# Side-chain swaps in a minibinder for a Knr4/Smi1-like protein

The target was a Knr4/Smi1-like domain-containing protein from Bacillus.

Target sequence: MTEEEFRAAEKSLRASFPKAYKRLLHKKNPAEIGEWIFFPIREQGRLQKTWDDVIRQNSVCREESMPDDMIVIADNGTGDKLCLKKADGVMEETVYLWDHETAGVELYAAAIGELIENEKE

Starting minibinder: MSFEEFFRRYVESPEFKRFFFYWLYRNGIEYDFGDDTEFEEIEELFEEYREEFMEFMMPRFRRRYR

The predicted pose of the binder on its target:
Amino acid sequence: MTEEEFRAAEKSLRASFPKAYKRLLHKKNPAEIGEWIFFPIREQGRLQKTWDDVIRQNSVCREESMPDDMIVIADNGTGDKLCLKKADGVMEETVYLWDHETAGVELYAAAIGELIENEKE
Amino acid sequence: MSFEEFFRRYVESPEFKRFFFYWLYRNGIEYDFGDDTEFEEIEELFEEYREEFMEFMMPRFRRRYR
Repeated sequence: MTEEEFRAAEKSLRASFPKAYKRLLHKKNPAEIGEWIFFPIREQGRLQKTWDDVIRQNSVCREESMPDDMIVIADNGTGDKLCLKKADGVMEETVYLWDHETAGVELYAAAIGELIENEKE
Repeated sequence: MSFEEFFRRYVESPEFKRFFFYWLYRNGIEYDFGDDTEFEEIEELFEEYREEFMEFMMPRFRRRYR
């Protein structure tokens, strides 16, 4: 994807992503870590593969029970989601799990880098 | 609920199309489906790859409910 496409997602979500998120999605869009598939950054030249993007998942498809300060970044096909917490125009590095059965939020990994290391095992 | 019952319901979920289309992409299977594609349009292809796709998804459900 282009820098313009990436910044369009940040503008729409009104927050900047962690550097690790940007590196991940630049390497592969959509990205995969273990059983988690990250919502893509929308690419105009690849809409068939990127139509269900991170903007859509945080607007049209956003769960009503999702806390207002959470940005959804991935799911695993069971209904559970990974989120980043948005504060003051910045998405923090901590990765949270949103449990689709309880609507509860809990710490999942300290950062995407730790998520990558955890899924190697 | 049986796995068969569960998967019958799963094809109606919002996650199904995303993960099935991603699985097709991951496996190099050509398709022209998108966000407006109905299940009836993909049903034959889904039934062709049903077991392989279920094998892709099963570890995710096992970990969720272990």

Every structure and outcome here reflects a computed view of the interface, not a laboratory measurement.

## The start of helix 2

The first variant combined R18->W and R64->H. The binder's R18 had rested against target F39 and formed salt bridges with D52 and D75, while its R64 had paired with target D80, D99 and E101. The variant was predicted to bind more weakly than the start. No reliable pose emerged, but removing arginines from two acidic patches probably cost favorable charge pairing.

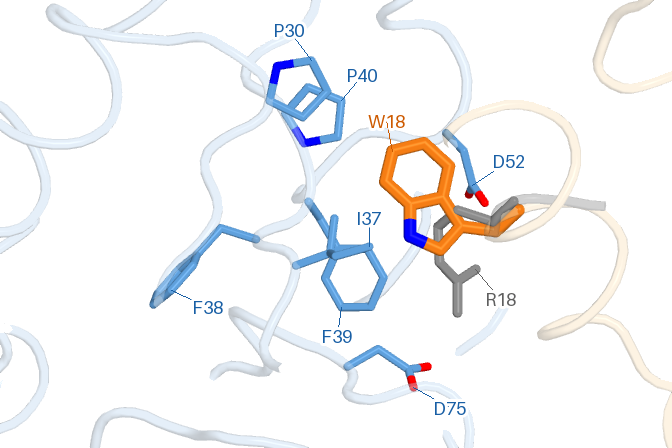
R18->W near target F39, D52 and D75, with the old side chain gray, the new one orange and target residues blue. In every panel, a dashed line is a polar contact in that particular model; the description keeps to bonds found in a majority of the models.

F19->D replaced a ring lying against target I37, D75, N76 and G77, and P59->I changed a position with no lasting contact. Predicted binding was much weaker, and the binder could not be placed with confidence. An aspartate would plausibly sit badly between nonpolar I37 and acidic D75, though the proline swap may have contributed.

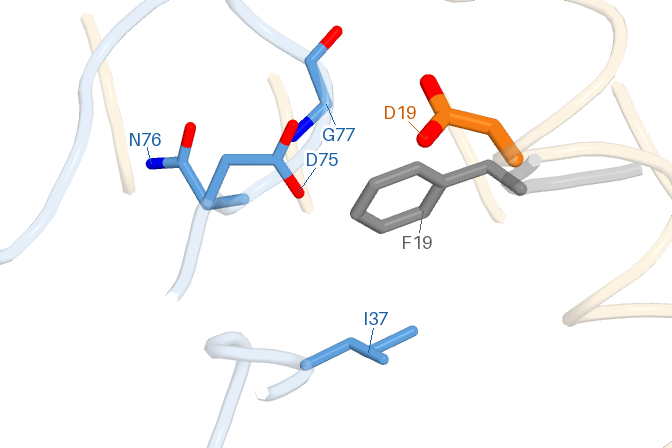
F19->D, overlaid on the earlier design's pose, with target I37, D75, N76 and G77.

Next, R18->K altered the side chain bridging target D52 and D75, while F33->H changed a loop residue that grazed target Q48. The pair was predicted to be damaging. The pose was uncertain, but lysine may be unable to span two carboxylates as arginine's broad guanidinium group can.

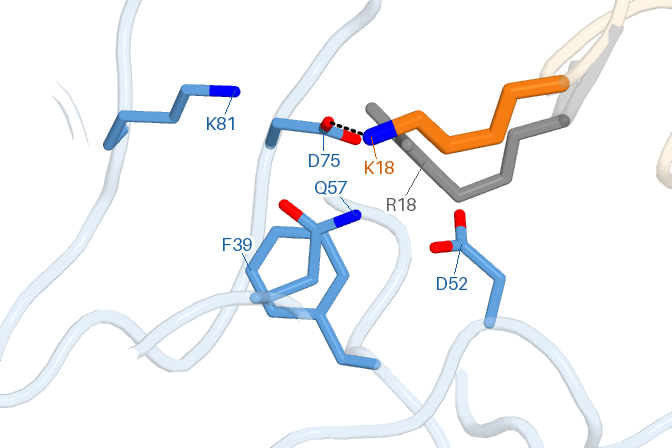
R18->K among target F39, D52 and D75.

R18->K was also paired with F33->L, changing the same two sites. This variant, too, was predicted to bind more weakly and lacked a dependable pose. Suspicion fell on the shared lysine, although both variants also gave up the binder's F33.

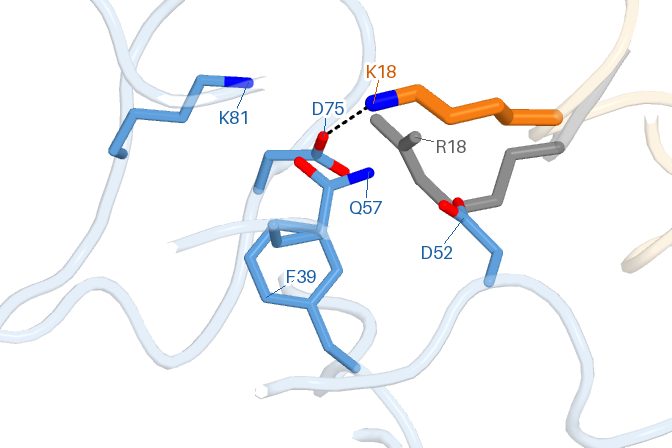
R18->K with target D52, Q57, D75 and K81.

## Helix 2 and the following loop

Y25->D replaced a tyrosine resting on target K49, and D35->E lengthened a loop residue touching target W51. The variant was predicted to bind more tightly and became the incumbent. Both positions kept their packing and added a salt bridge, binder D25 with target K49 and binder E35 with target R56. Acids likely suited this basic patch, with glutamate's extra carbon supplying reach.

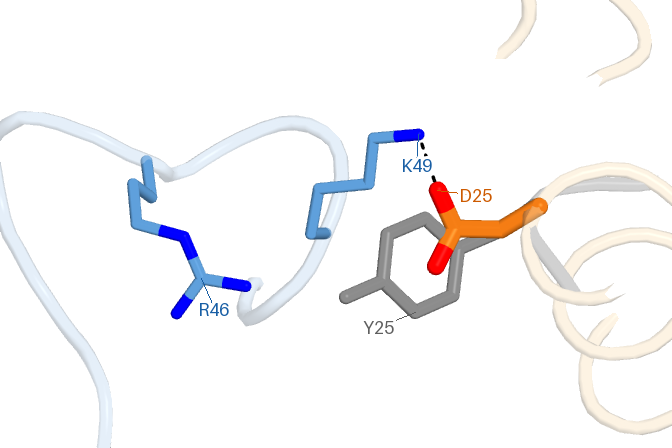
Y25->D beside target R46 and K49.

On that background came Y22->M and G34->W. The binder's Y22 had covered target P30, E32 and I37 and hydrogen-bonded to E32, while its G34 had only brushed target W51. Modelled binding weakened. Methionine kept just the I37 contact, and tryptophan met target L47 and Q48. The added loop packing may not have made up for losing a ring with a polar tip.

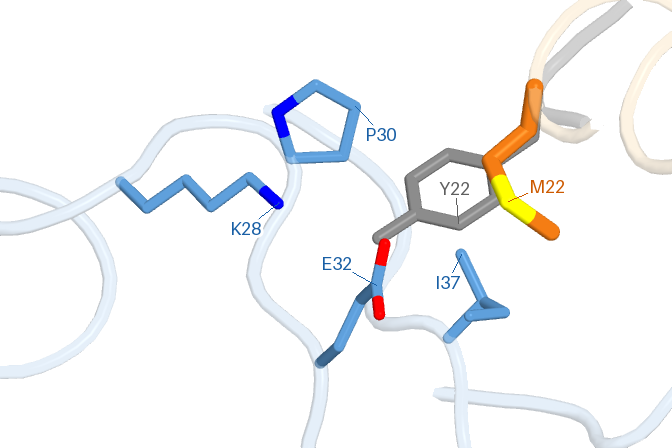
Y22->M with target K28, P30, E32 and I37.

## Helices 1 and 2

Y10->F removed a hydroxyl that had bonded to the backbone of target G77, and V11->L enlarged a neighbor with no consistent target contact. Together they were predicted to be strongly advantageous, and both were carried into the new incumbent. F10 now packed against G77, while L11 stayed off the interface. Elsewhere, binder F6, F56 and R63 picked up target T78, I37 and E119 respectively, and a few other contacts lapsed. A plain ring may fit better against glycine, though leucine could have helped by adjusting how the helices packed.

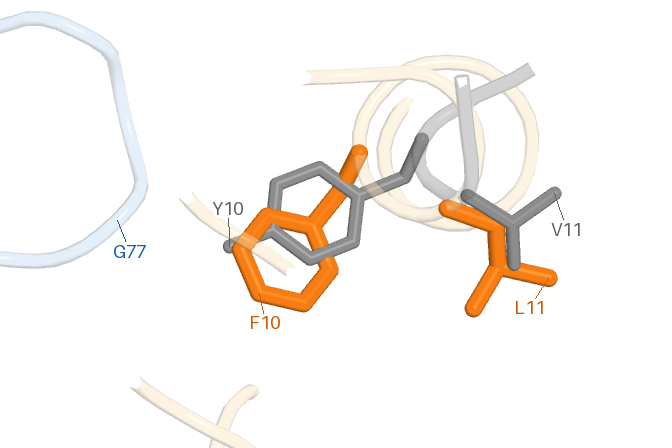
Y10->F and V11->L near target G77.

Y22->N shortened the residue that lay over target P30 and I37 and bonded to K28 and E32. With it came F33->K, where the binder's backbone now bonded to target Q48. The variant was predicted to bind far more weakly. Asparagine retained E32 and I37, but the pose moved and binder positions 31 and 33 both lost their bonds to Q48. Losing two rings may have loosened helix and loop together.

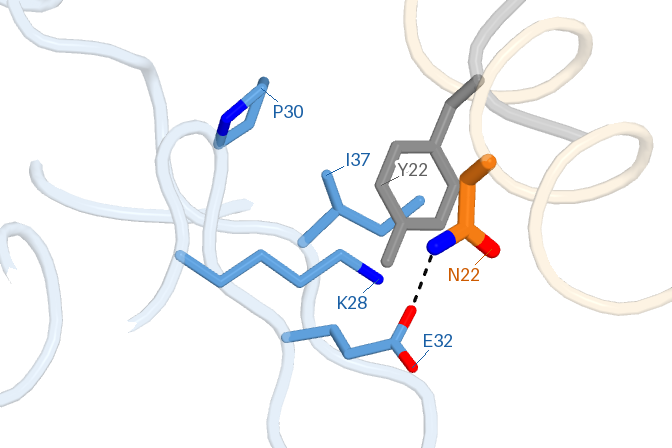
Y22->N facing target K28, P30, E32 and I37.

F6->Y and F10->Y added hydroxyls to the rings touching target T78 and G77. They were predicted to be severely damaging. Y6 lost its contact and Y10 only skimmed G77, suggesting that this target loop preferred nonpolar rings, though neither swap was tested alone.

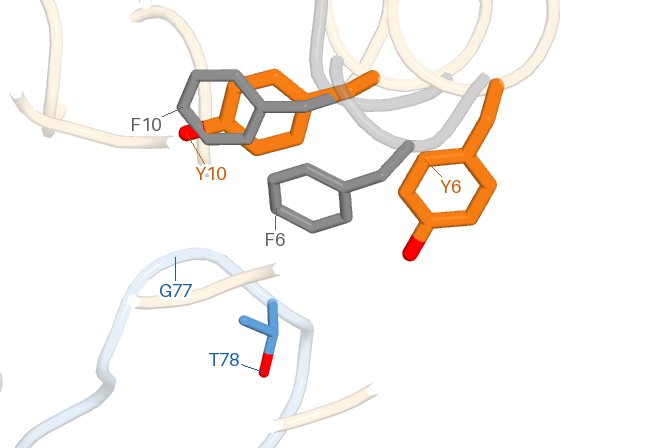
F6->Y and F10->Y beside target G77 and T78.

## Helix 3 and its neighbors

E15->W removed an acid close to target D75, while R63->D reversed a charge that had paired with target E35 and E119. Weaker binding was predicted. Tryptophan packed against target G77 and G79 and bonded to the G77 backbone, but D63 found no partner. Placing an acid near the target's glutamates probably outweighed any relief of repulsion at position 15.

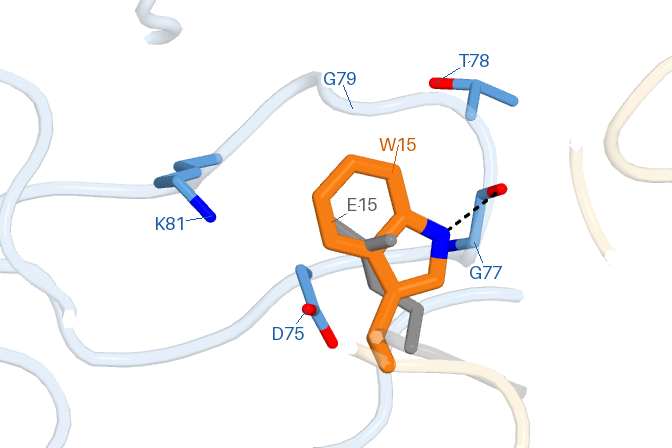
E15->W with target D75, G77 and G79.

F10->K changed the ring on target G77, and Y65->H changed the residue hydrogen-bonded to target E101. This variant was expected to bind much more weakly. Lysine made no stable contact, histidine scarcely reached E101, and binder F6 and F56 lost their packing. The flexible, charged lysine was probably a poor substitute for a flat ring, and histidine may have been too short.

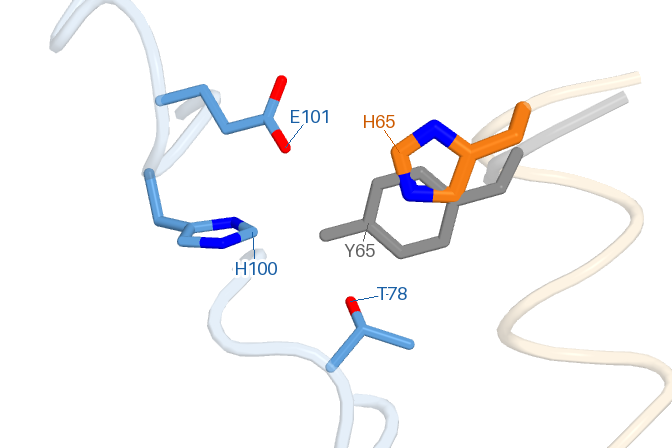
Y65->H near target T78, H100 and E101.

R26->L took away a salt-bridge partner of target E32, and M57->R put a charge where methionine had touched target G77. Predicted binding fell sharply. Leucine sat clear of the target, while R57 bonded to the backbone of target E35 and N76. Those bonds and new salt bridges elsewhere apparently did not repay the lost charge pair and nonpolar packing, including binder F56 on target I37.

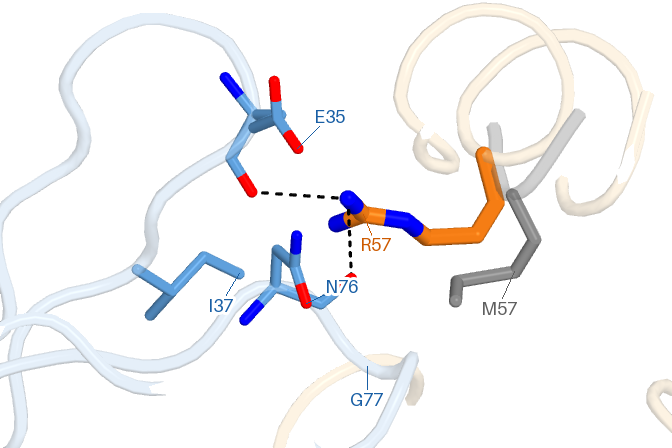
M57->R among target E35, I37, N76 and G77.

F33->Y and Y65->Q altered residues bonded to target Q48 and E101, respectively. The combination was predicted to be damaging. Y33 kept its bond, which ran through the backbone, whereas Q65 lost touch with the target. The shorter glutamine was the likelier cause.

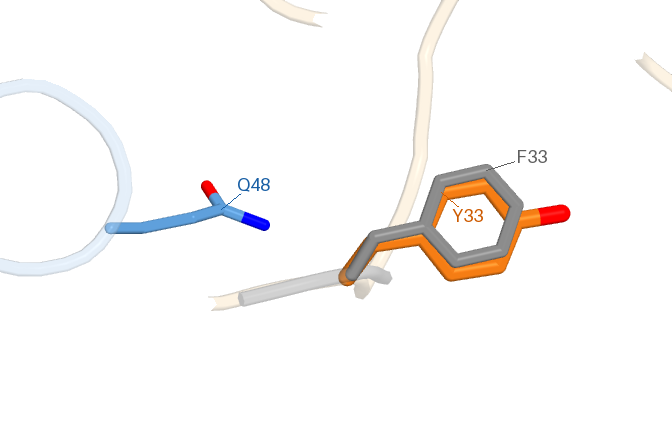
F33->Y next to target Q48.

## The rings around target I37

E35->G stripped the binder side chain that had engaged target W51 and R56, while F56->Y added a hydroxyl to a ring on target I37. The variant was predicted to bind much more weakly. Glycine lost the salt bridge and hardly touched W51, and Y56 traded its packing for a hydrogen bond to target E32. A looser loop, the lost packing or both could account for this.

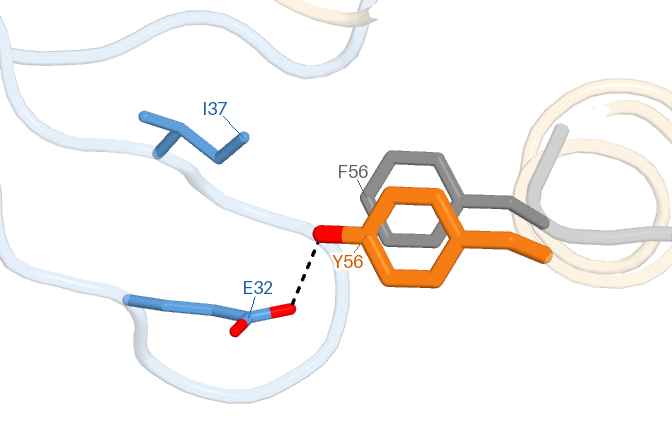
F56->Y with target E32 and I37.

F19->L replaced the ring spanning target I37 and D75 through G77, and Y65->F deleted the hydroxyl from the residue bonded to target E101. These swaps were predicted to be highly damaging. Leucine reached only I37, and F65 had no settled contact. Being nonpolar was seemingly not enough at position 19, although the missing E101 bond may share the blame.

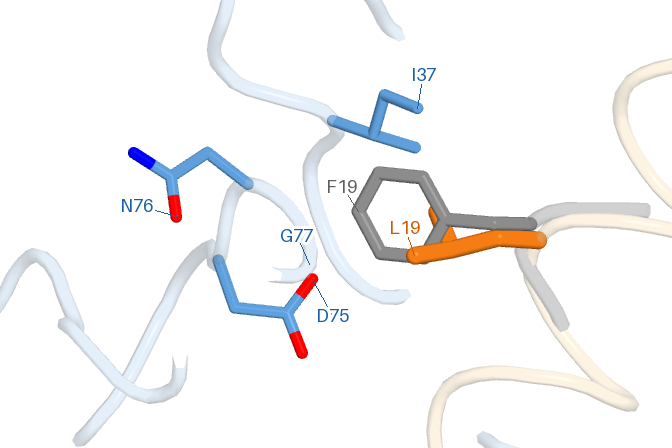
F19->L against target I37, D75, N76 and G77.

Y22->H changed the ring contacting target K28, P30, E32 and I37, and Y31->H changed a residue that leaned on target Q48 and bonded to it through the backbone. The pair was predicted to be tolerated, with little change, so the incumbent stayed. H22 held E32 and I37, H31 grazed Q48 and K49, and the backbone of binder D32 picked up Q48. Asparagine had kept the same contacts at position 22, so those alone did not explain the difference. Histidine's ring or the preserved hold on Q48 may have mattered.

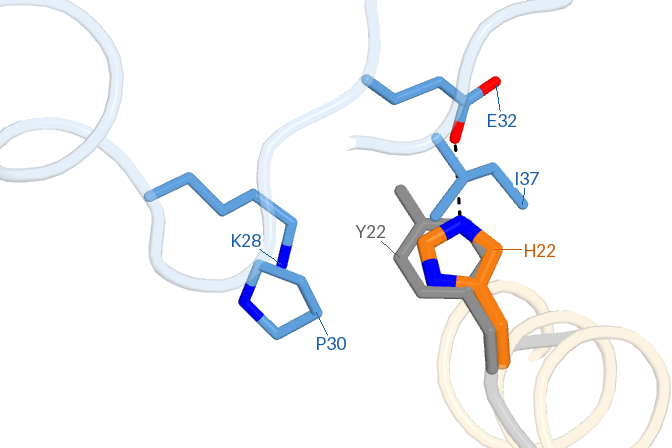
Y22->H beside target K28, P30, E32 and I37.

## The whole interface

The best design carried Y10->F, V11->L, Y25->D and D35->E. It had a confidently modelled interface and was predicted to bind far more tightly than the start.

Final sequence: MSFEEFFRRFLESPEFKRFFFYWLDRNGIEYDFGEDTEFEEIEELFEEYREEFMEFMMPRFRRRYR

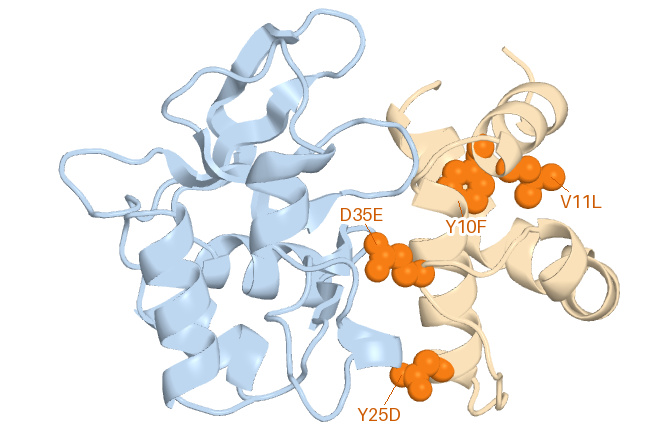
The final complex, with the target pale blue, the binder pale orange and side chains that differ from the start as orange spheres.

Because the swaps came in pairs, preferences at single positions are inferences. The predictions favored a nonpolar center, with binder F6, F10, F19, F56 and M57 covering target I37 and the loop around G77 and T78. Position 22 did best with a ring able to hydrogen-bond to target E32, either tyrosine or histidine, and position 65 with a tyrosine reaching target E101.

Around that center, they favored complementary charges. Binder arginines at 18, 26, 63 and 64 faced the target's acids, while binder acids at 25 and 35 met target K49 and R56, and the loop's backbone held target Q48. They disfavored removing those arginines, putting charges or hydroxyls into the nonpolar center, and trading close packing for extra hydrogen bonds.